Designing an antibody Fv against a GreA/GreB family factor

The target is a Prosthecobacter protein of the GreA/GreB family of transcription elongation factors, possibly just one domain of it. The site combines helices, strands and loops, with hydrophobic side chains among polar and charged ones.

Target sequence: MSKIHYYDRIRLRPLHTTESSEEDDLCIQIVYPQEADAVAGRISSEAPVGQAALHRKEGETITFNAQGQRMRMRIISIEKHGVTA

Starting antibody: VH: QVQLVQSGAEVKKPGSSVKVSCKASGGYLILQHISWVRQAPGQGLEWMGGIIPLFDFTNYAQKFQGRVTITADESTSTAYMELSSLRSEDTAVYYCARENQSFGEPSPLTTITSAIWGQGTTVTVSS VL: QSALTQPASVSASPGQSITISCTGTSSDVGSFGDVSWYQQHPGKAPKLLIFDFDKRPSGVSHRFSGSKSGNTASLTISGLQAEDEADYYCASYNVNTPEVFGTGTKVTVL

The predicted pose of the binder on its target:
């Protein structure tokens, strides 16, 4: 399996004890910092979630801090070379 | 499924402030992109601002910059919109909405979003 | 300070098709990103009809379709029915601007 790299689109599933579902998935594209656009889901490689996800593989769990909370997410899928419709 | 439930109607005097709440249930607020949209009587929809708590991101329409503050309280799963220095022109129904988020994927099955709207909160500003 | 321009009103008879345009301008911050369409009946919150220009959420009739050409997004309602009488709004998001709604279109079924 390939590792997450720049311009990849990834689907992350938040982990909690019993209620994870596809509707909770976070879909983002990892980009260089000056290309960041939070509203479009284009996340800087330097942001906590971007740092945690970069170079990880499908199926791995990532951990990062956001808003004073420790977040744990599983990498559900990776779409290589990020395609903008 | 995420649901958005807003606080009740308010009547305010000019010059005061209003703080409308939007409770997210069936999901985690920190994961949401929440926007605030208002609609004056007989008028169209007007975007006021939004918040993405996971990314520590807020943005505001220029028209409201300086008067609006959008926050999130993760412990209660509640987003807030506070509008200050109220005027009669601020009389409107105020909505919170979960934004439709997509990577531009062509398939609906890859879009883990749905535009979900709160029921609306009527704010009346009168003397 | 952007606005997406829509016709103020459109009317047609039951069974006909209508198309509502939604146009951004290059002088505004409303250049196109992902475009959504909303239906709003009086006294109700808006309902999502179309996202990403041409995608329908589950439960939305196939009579509603969307398209894009240049700076114009379009919503087509085919087989017009009485319950389609409502206000319709487009909305757009992009990197350079906050969310922008269109000016709104009242659809009247004759």
């Amino acid at each position: 399996m390939s590792k997450i790299h720049y311009y990849d689109r990834i689907r992350l599933r938040p982990l909690h004890t019993t209620e994870s579902s596809e509707e909770d998935d976070l879909c983002i594209q990892i980009v260089y910092p000056q290309e960041a656009d939070a509203v479009a889901g284009r996340i800087s490689s330097e942001a906590p979630v971007g740092q945690a996800a970069l170079h990880r593989k499908e199926g791995e769990t990532i951990t990062f801090n956001a808003q004073g909370q420790r977040m744990r997410m599983r990498i559900i899928s990776i779409e290589k070379h990020g395609v903008t419709a | 499924q995420v649901q958005l439930v807003q606080s009740g109607a308010e009547v305010k005097k000019p010059g005061s402030s209003v703080k409308v709440s939007c409770k997210a249930s069936g999901g985690y607020l920190i994961l949401q992109h929440i926007s605030w949209v208002r609609q004056a009587p007989g008028q169209g929809l007007e975007w006021m601002g939004g918040i993405i708590p996971l990314f520590d991101f807020t943005n505001y329409a220029q028209k409201f910059q300086g008067r609006v503050t959008i926050t999130a309280d993760e412990s209660t799963s509640t987003a807030y919109m506070e509008l200050s220095s109220l005027r009669s022109e601020d009389t409107a129904v105020y909505y919170c909405a979960r934004e439709n988020q997509s990577f531009g994927e062509p398939s609906p099955l890859t879009t883990i979003t749905s535009a979900i709207w709160g029921q609306g909160t009527t704010v009346t500003v009168s003397s | 300070q952007s606005a997406l321009t829509q016709p103020a009103s459109v009317s047609a008879s039951p069974g006909q098709s209508i198309t509502i345009s939604c146009t951004g301008t290059s002088s505004d911050v409303g250049s196109f990103g992902d475009v959504s369409w909303y239906q709003q009946h009086p006294g109700k919150a808006p309902k999502l009809l179309i996202f990403d220009f041409d995608k329908r959420p589950s439960g939305v009739s196939h009579r509603f379709s969307g398209s894009k050409s240049g700076n114009t997004a379009s919503l087509t309602i085919s087989g017009l029915q009485a319950e389609d009488e409502a206000d319709y709004y487009c909305a757009s998001y992009n990197v350079n601007t906050p969310e922008v709604f269109g000016t709104g279109t009242k659809v009247t079924v004759l």

Heavy- and light-chain residues carry the prefixes H: and L:, and target residues carry none. Numbering runs sequentially along each chain. Every structure and binding outcome here comes from calculation, not from experiment.

At the start, CDR-H2 lies against target L26, A38, V39, I43, F64 and M71 and hydrogen-bonds to Q67. CDR-H1 reaches P14, H16 and the Q67 loop, CDR-H3 meets R9 and C27, and CDR-L3 touches D37 and V39. Each round modifies the template, the best design so far, and is compared with it.

Round 1. The changes are H:L31N, H:F57Y and H:E105Q, one in each heavy-chain CDR. The leucine rests on P14, the phenylalanine covers A38 and V39, and the glutamate pairs with R9 while lying near the like-charged E79. Computed binding goes down sharply. No reliable pose emerges, so new contacts cannot be assigned. Added polarity at hydrophobic contacts and removal of the salt bridge are both possible causes.

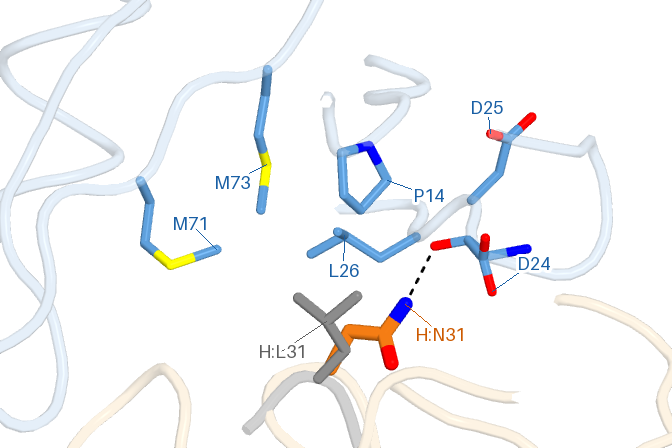
H:L31N near P14, L26 and M73, with the old side chain in gray, the new one in orange and target residues in blue. Throughout, dashed lines are the polar contacts of just the one model drawn; the text counts only contacts that most of the models share.

Round 2. H:F55Y and H:D56G in CDR-H2 accompany H:R98Y and H:T110Y in CDR-H3. H:F55 sits against L26, A38 and I43, H:D56 hydrogen-bonds to Q67, H:R98 has no stable target contact, and H:T110 grazes R11 and C27. The set is strongly disfavored by the calculation, and the antibody cannot be placed with confidence. Burying a hydroxyl and deleting a hydrogen-bonding side chain could each be costly.

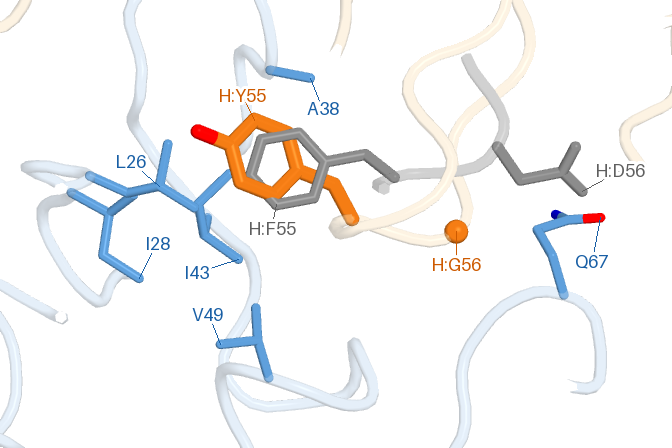
H:F55Y and H:D56G with target L26, I28, A38, I43, V49 and Q67.

Round 3. H:L31E, H:F103I and H:L109Y replace residues that touch P14, C27 and, faintly, R11, respectively. Together they are predicted to impair binding severely. Again there is no dependable pose. Both sets that make H:L31 polar fare badly, which suggests a hydrophobic preference without isolating it.

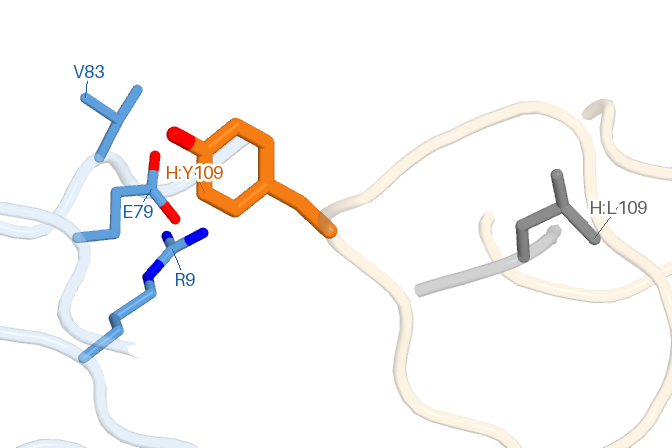
H:L109Y, overlaid on the template's pose, with target R9, E79 and V83.

Round 4. H:Q101H alters a CDR-H3 residue with no lasting target contact. Computed binding is about unchanged, and the template stays. The histidine also finds no partner, which probably explains the indifference, although L:V95 loses its contact with D37.

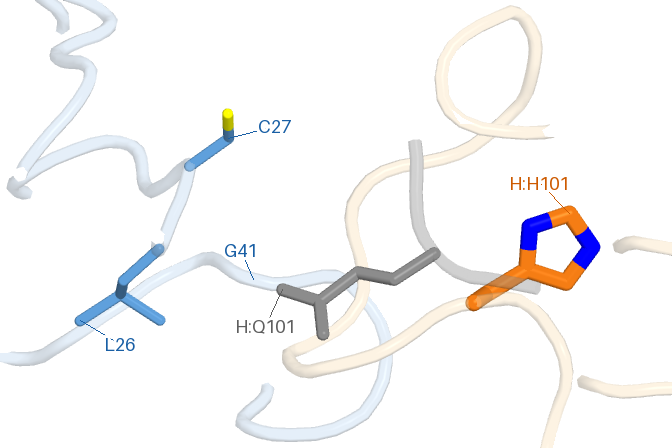
H:Q101H with target L26, C27 and G41.

Round 5. This round combines H:G26V in CDR-H1 with H:F103N and H:I112V in CDR-H3. Of the old residues, only H:F103 engages the target, at C27. Computed binding goes down, and the pose is uncertain. Trading an aromatic ring for a small amide may remove useful packing, though the valines could also disturb their loops.

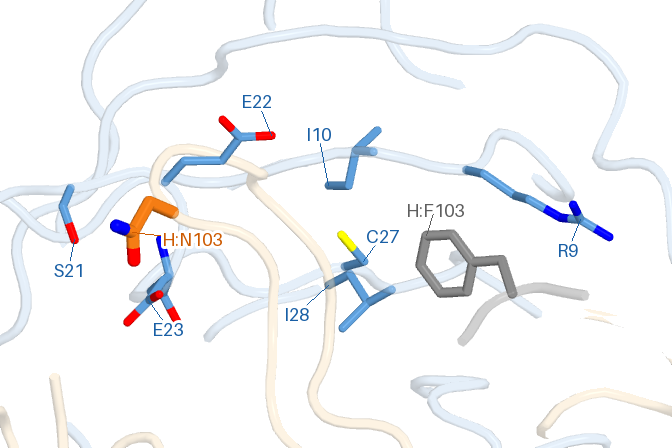
H:F103N, overlaid on the template's pose, with target residues including R9, E23 and C27.

Round 6. H:P53V replaces a CDR-H2 proline whose backbone hydrogen-bonds to Q67. The change is predicted to impair binding. Valine only brushes Q67, and although H:Y28 gains contacts at H16 and T17, H:H33 loses V39, H:F55 loses A38 and L:V95 loses D37. Such scattered effects suggest that the proline helps shape the loop and seat the antibody.

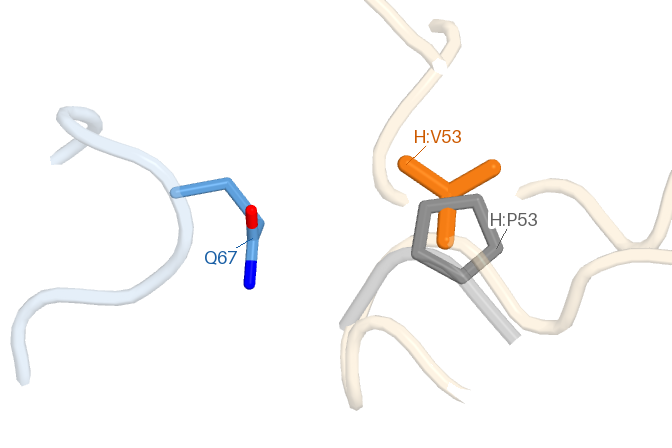
H:P53V beside target Q67.

Round 7. The changes are H:F57L, H:F103Y, H:I112V and L:V95G. Beforehand, H:F57 covers A38 and V39, H:F103 meets C27, L:V95 meets D37, and H:I112 has no regular partner. The calculation disfavors the combination. In a shifted pose, H:L57 skims A38 and the other new residues hold no contact. H:H33 also leaves V39, and the bond from H:D56 to Q67 breaks. Smaller side chains may leave the D37 to V39 stretch poorly supported.

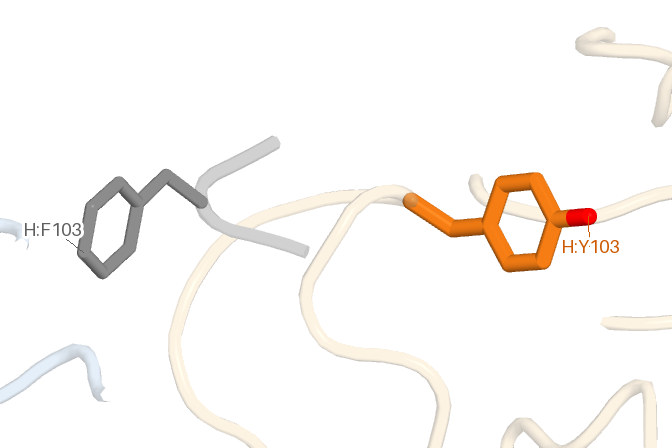
H:F103Y, with the template overlaid on the new pose and no target residue near enough to draw.

Round 8. H:Y28I replaces a CDR-H1 tyrosine that lies against H16 and hydrogen-bonds to it. Predicted binding stays level, so the change is not kept. Isoleucine contacts P14 and T17 instead. H:L31 gains M73 and H:F103 gains R11 and D25, while L:V95 loses D37. The gains and losses appear to cancel.

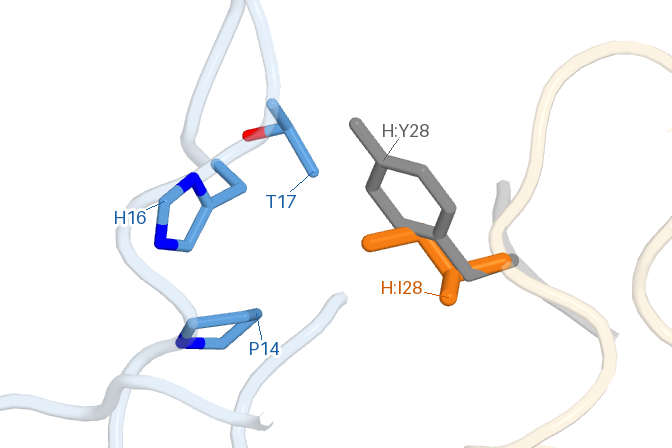
H:Y28I with target P14, H16 and T17.

Round 9. H:L54I in CDR-H2 comes with H:P108T, H:L109E and H:T110L in CDR-H3. H:L54 nestles against L26, F64 and M71. H:P108 has no firm contact, H:L109 grazes R11, and H:T110 grazes R11 and C27. Computed binding goes up, and all four changes enter the template. H:I54 keeps L26 and F64 but not M71, and none of the new CDR-H3 residues steadily touches the target. The contacts do not explain the gain.

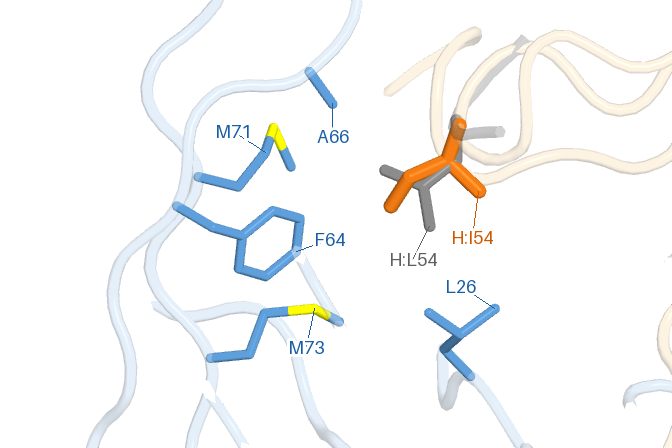
H:L54I with target L26, F64, A66, M71 and M73.

Round 10. Here the changes are H:P53D, H:R98K, H:S107T and L:Y93L. The proline touches Q67 and bonds to it through its backbone, L:Y93 rests on V39, and the other two lack stable contacts. The calculation shows no clear preference, and the template is retained. H:D53 preserves the Q67 interactions, perhaps because aspartate, like proline, suits turns. H:T107 brushes R9 and H:Y28 gains P14, while L:L93 lets go of V39.

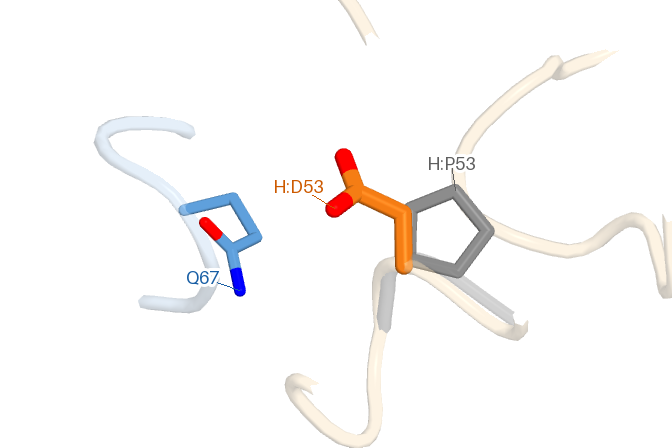
H:P53D beside target Q67.

Round 11. H:H33F changes a CDR-H1 histidine that has no persistent target contact in this template. Computed binding goes down. The phenylalanine does reach V39, but H:I30 loses Q67. A larger ring without hydrogen-bonding atoms may displace the loop, so an added hydrophobic contact need not be a net gain.

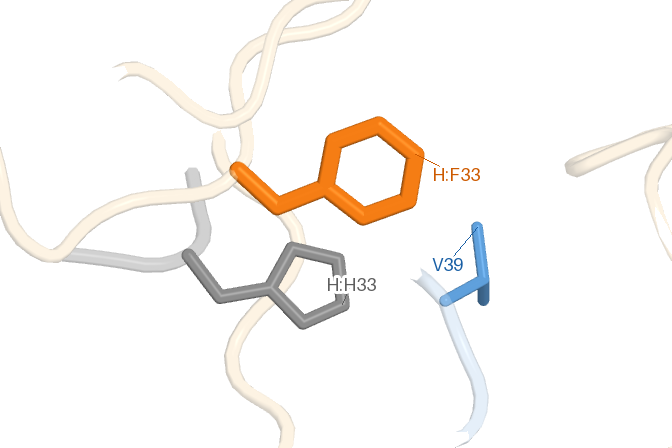
H:H33F beside target V39.

Round 12. H:Y28I and H:Q101H return, now with H:I30F. In the template, H:Y28 touches T17, H:Q101 skims C27, and H:I30 lies across A66, Q67, Q69 and M71. The trio is predicted to improve binding and is carried forward. H:F30 covers the same residues, H:I28 meets D24, and H:H101 meets V39. Elsewhere H:L31 gains L26, H:D56 gains A66 and the H:E74 backbone bonds to Q69, while H:P53 loses its bond to Q67. The broader ring may fit this surface better, since the other changes were neutral alone. Those tests used an earlier template, however, so the credit remains shared.

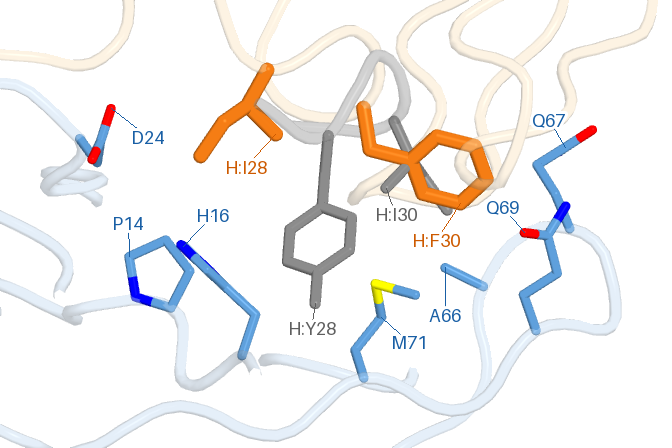
H:I30F and H:Y28I with target residues including D24, A66, Q67, Q69 and M71.

Round 13. H:P53L is combined with H:F103L and H:E105W. By now H:P53 lightly touches A66 and Q67, H:F103 lies on L26, V39 and G41, and H:E105 forms a salt bridge with R11. This set is disfavored by the calculation. The pose moves: H:W105 lies against R9, I10 and C27, but the new leucines make only glancing contacts, and H:L31 and H:I54 both leave L26. Poorer coverage of L26 may outweigh what the tryptophan adds.

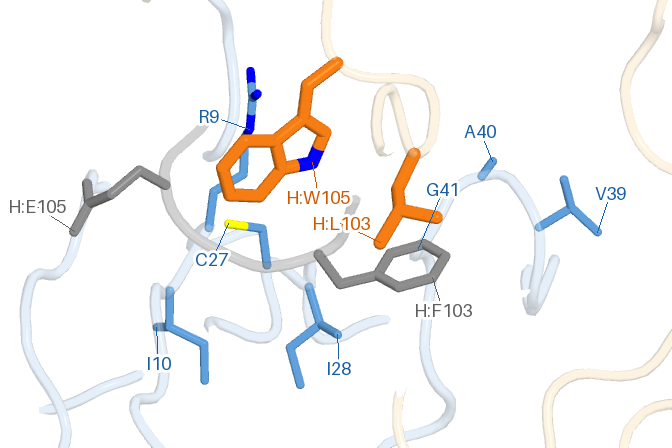
H:E105W and H:F103L near R9, I10, C27 and V39, with the template overlaid on the new pose.

Round 14. The changes are H:I28V, H:I54V, H:F57S and H:F103Y. H:I28 touches D24; H:I54 touches L26, F64 and M71; H:F57 covers A38 and V39; and H:F103 covers L26, V39 and G41. Computed binding goes down steeply. H:V28 keeps D24, but H:V54 loses M71 and H:S57 hardly reaches A38. H:Y103 leaves L26, lies against C27, A40 and G41, and bonds to the V39 backbone. That bond probably cannot offset the combined loss of hydrophobic packing.

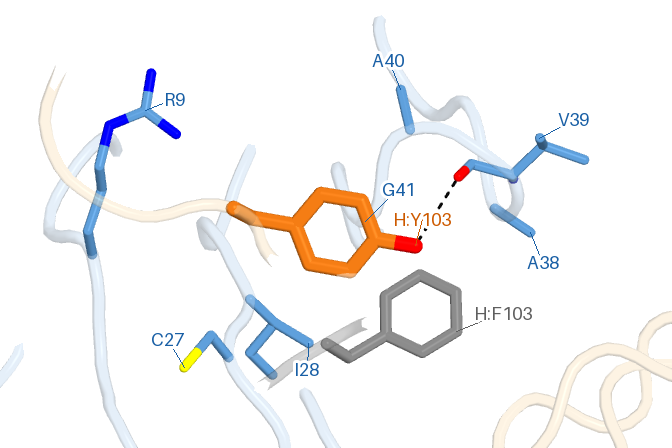
H:F103Y near C27, V39, A40 and G41, with the template overlaid on the new pose.

Round 15. H:P53L is made alone, replacing the proline that grazes A66 and Q67. It is predicted to impair binding greatly. Leucine scarcely touches Q67, and the antibody shifts: H:L31 trades D24 and L26 for P14 and M73, and H:I54 loses M71. Given that valine is also disfavored while aspartate is tolerated in combination, this turn seems to accommodate branched hydrophobic side chains poorly.

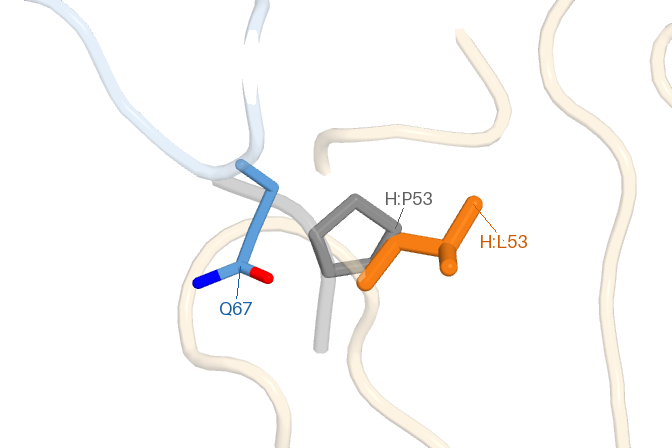
H:P53L beside target Q67.

Round 16. H:E105P replaces the CDR-H3 glutamate that pairs with R11. The change is favored by the calculation and joins the template. Proline sits against E23 and D25, and H:S102 gains contact with A40 and a backbone-to-backbone hydrogen bond with V39. H:F55 loses A38 and H:H101 loses V39. Removing a negative charge near acidic residues and stiffening the loop may be worth more than the salt bridge.

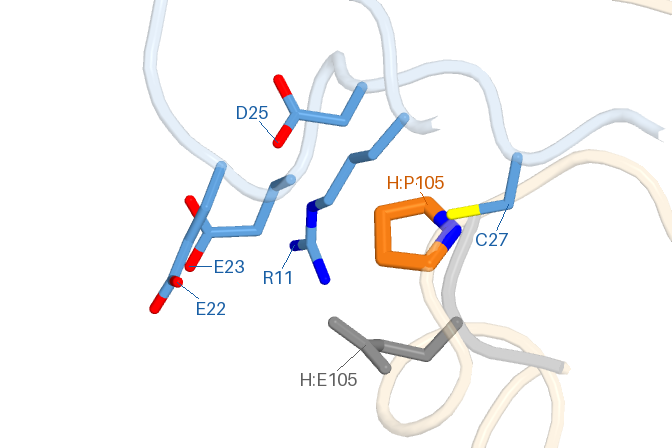
H:E105P with target R11, E22, E23, D25 and C27.

The best design is the template after round 16, with computed binding far above that of the start and a confidently predicted interface. It carries H:Y28I, H:I30F, H:L54I, H:Q101H, H:E105P, H:P108T, H:L109E and H:T110L, and its light chain is unchanged.

Final antibody: VH: QVQLVQSGAEVKKPGSSVKVSCKASGGILFLQHISWVRQAPGQGLEWMGGIIPIFDFTNYAQKFQGRVTITADESTSTAYMELSSLRSEDTAVYYCARENHSFGPPSTELTITSAIWGQGTTVTVSS VL: QSALTQPASVSASPGQSITISCTGTSSDVGSFGDVSWYQQHPGKAPKLLIFDFDKRPSGVSHRFSGSKSGNTASLTISGLQAEDEADYYCASYNVNTPEVFGTGTKVTVL

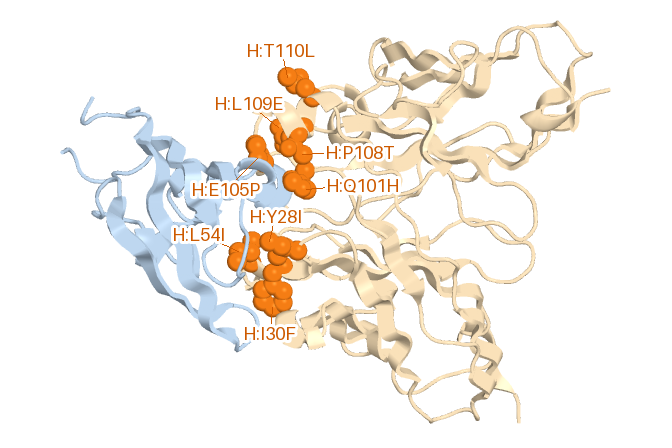
The whole final complex, with the target in pale blue, the antibody in pale orange and side chains that differ from the start as orange spheres.

The predictions favor a binder that covers L26 and its surroundings with sizeable hydrophobic side chains. H:I54 lies on L26, F64 and M71, H:F55 on L26, I28, I43 and V49, H:L31 on P14, D24 and L26, and H:F103 on L26 and V39. Beside this core, aromatic H:F30 spans A66, Q67, Q69 and M71, while H:I52 and the rings of H:H33, H:F57 and L:Y93 cover the A38 and V39 patch.

Modelled hydrogen bonds complete the fit. Acidic H:D56, H:D73 and H:E74 pair with Q67, Q69 and H16, respectively, and L:Y93 bonds to D37. The backbones of H:S102 and H:F103 pair with those of V39 and C27. Proline is favored over glutamate at H:105, near the acidic E23 and D25, and is worth keeping at H:53.

The clearest things to avoid, each tested alone, are valine or leucine at H:53 and phenylalanine at H:33. The predictions also lean against making H:L31 polar and against replacing H:F55, H:F57 or H:F103, even with tyrosine, though that evidence comes only from combined changes.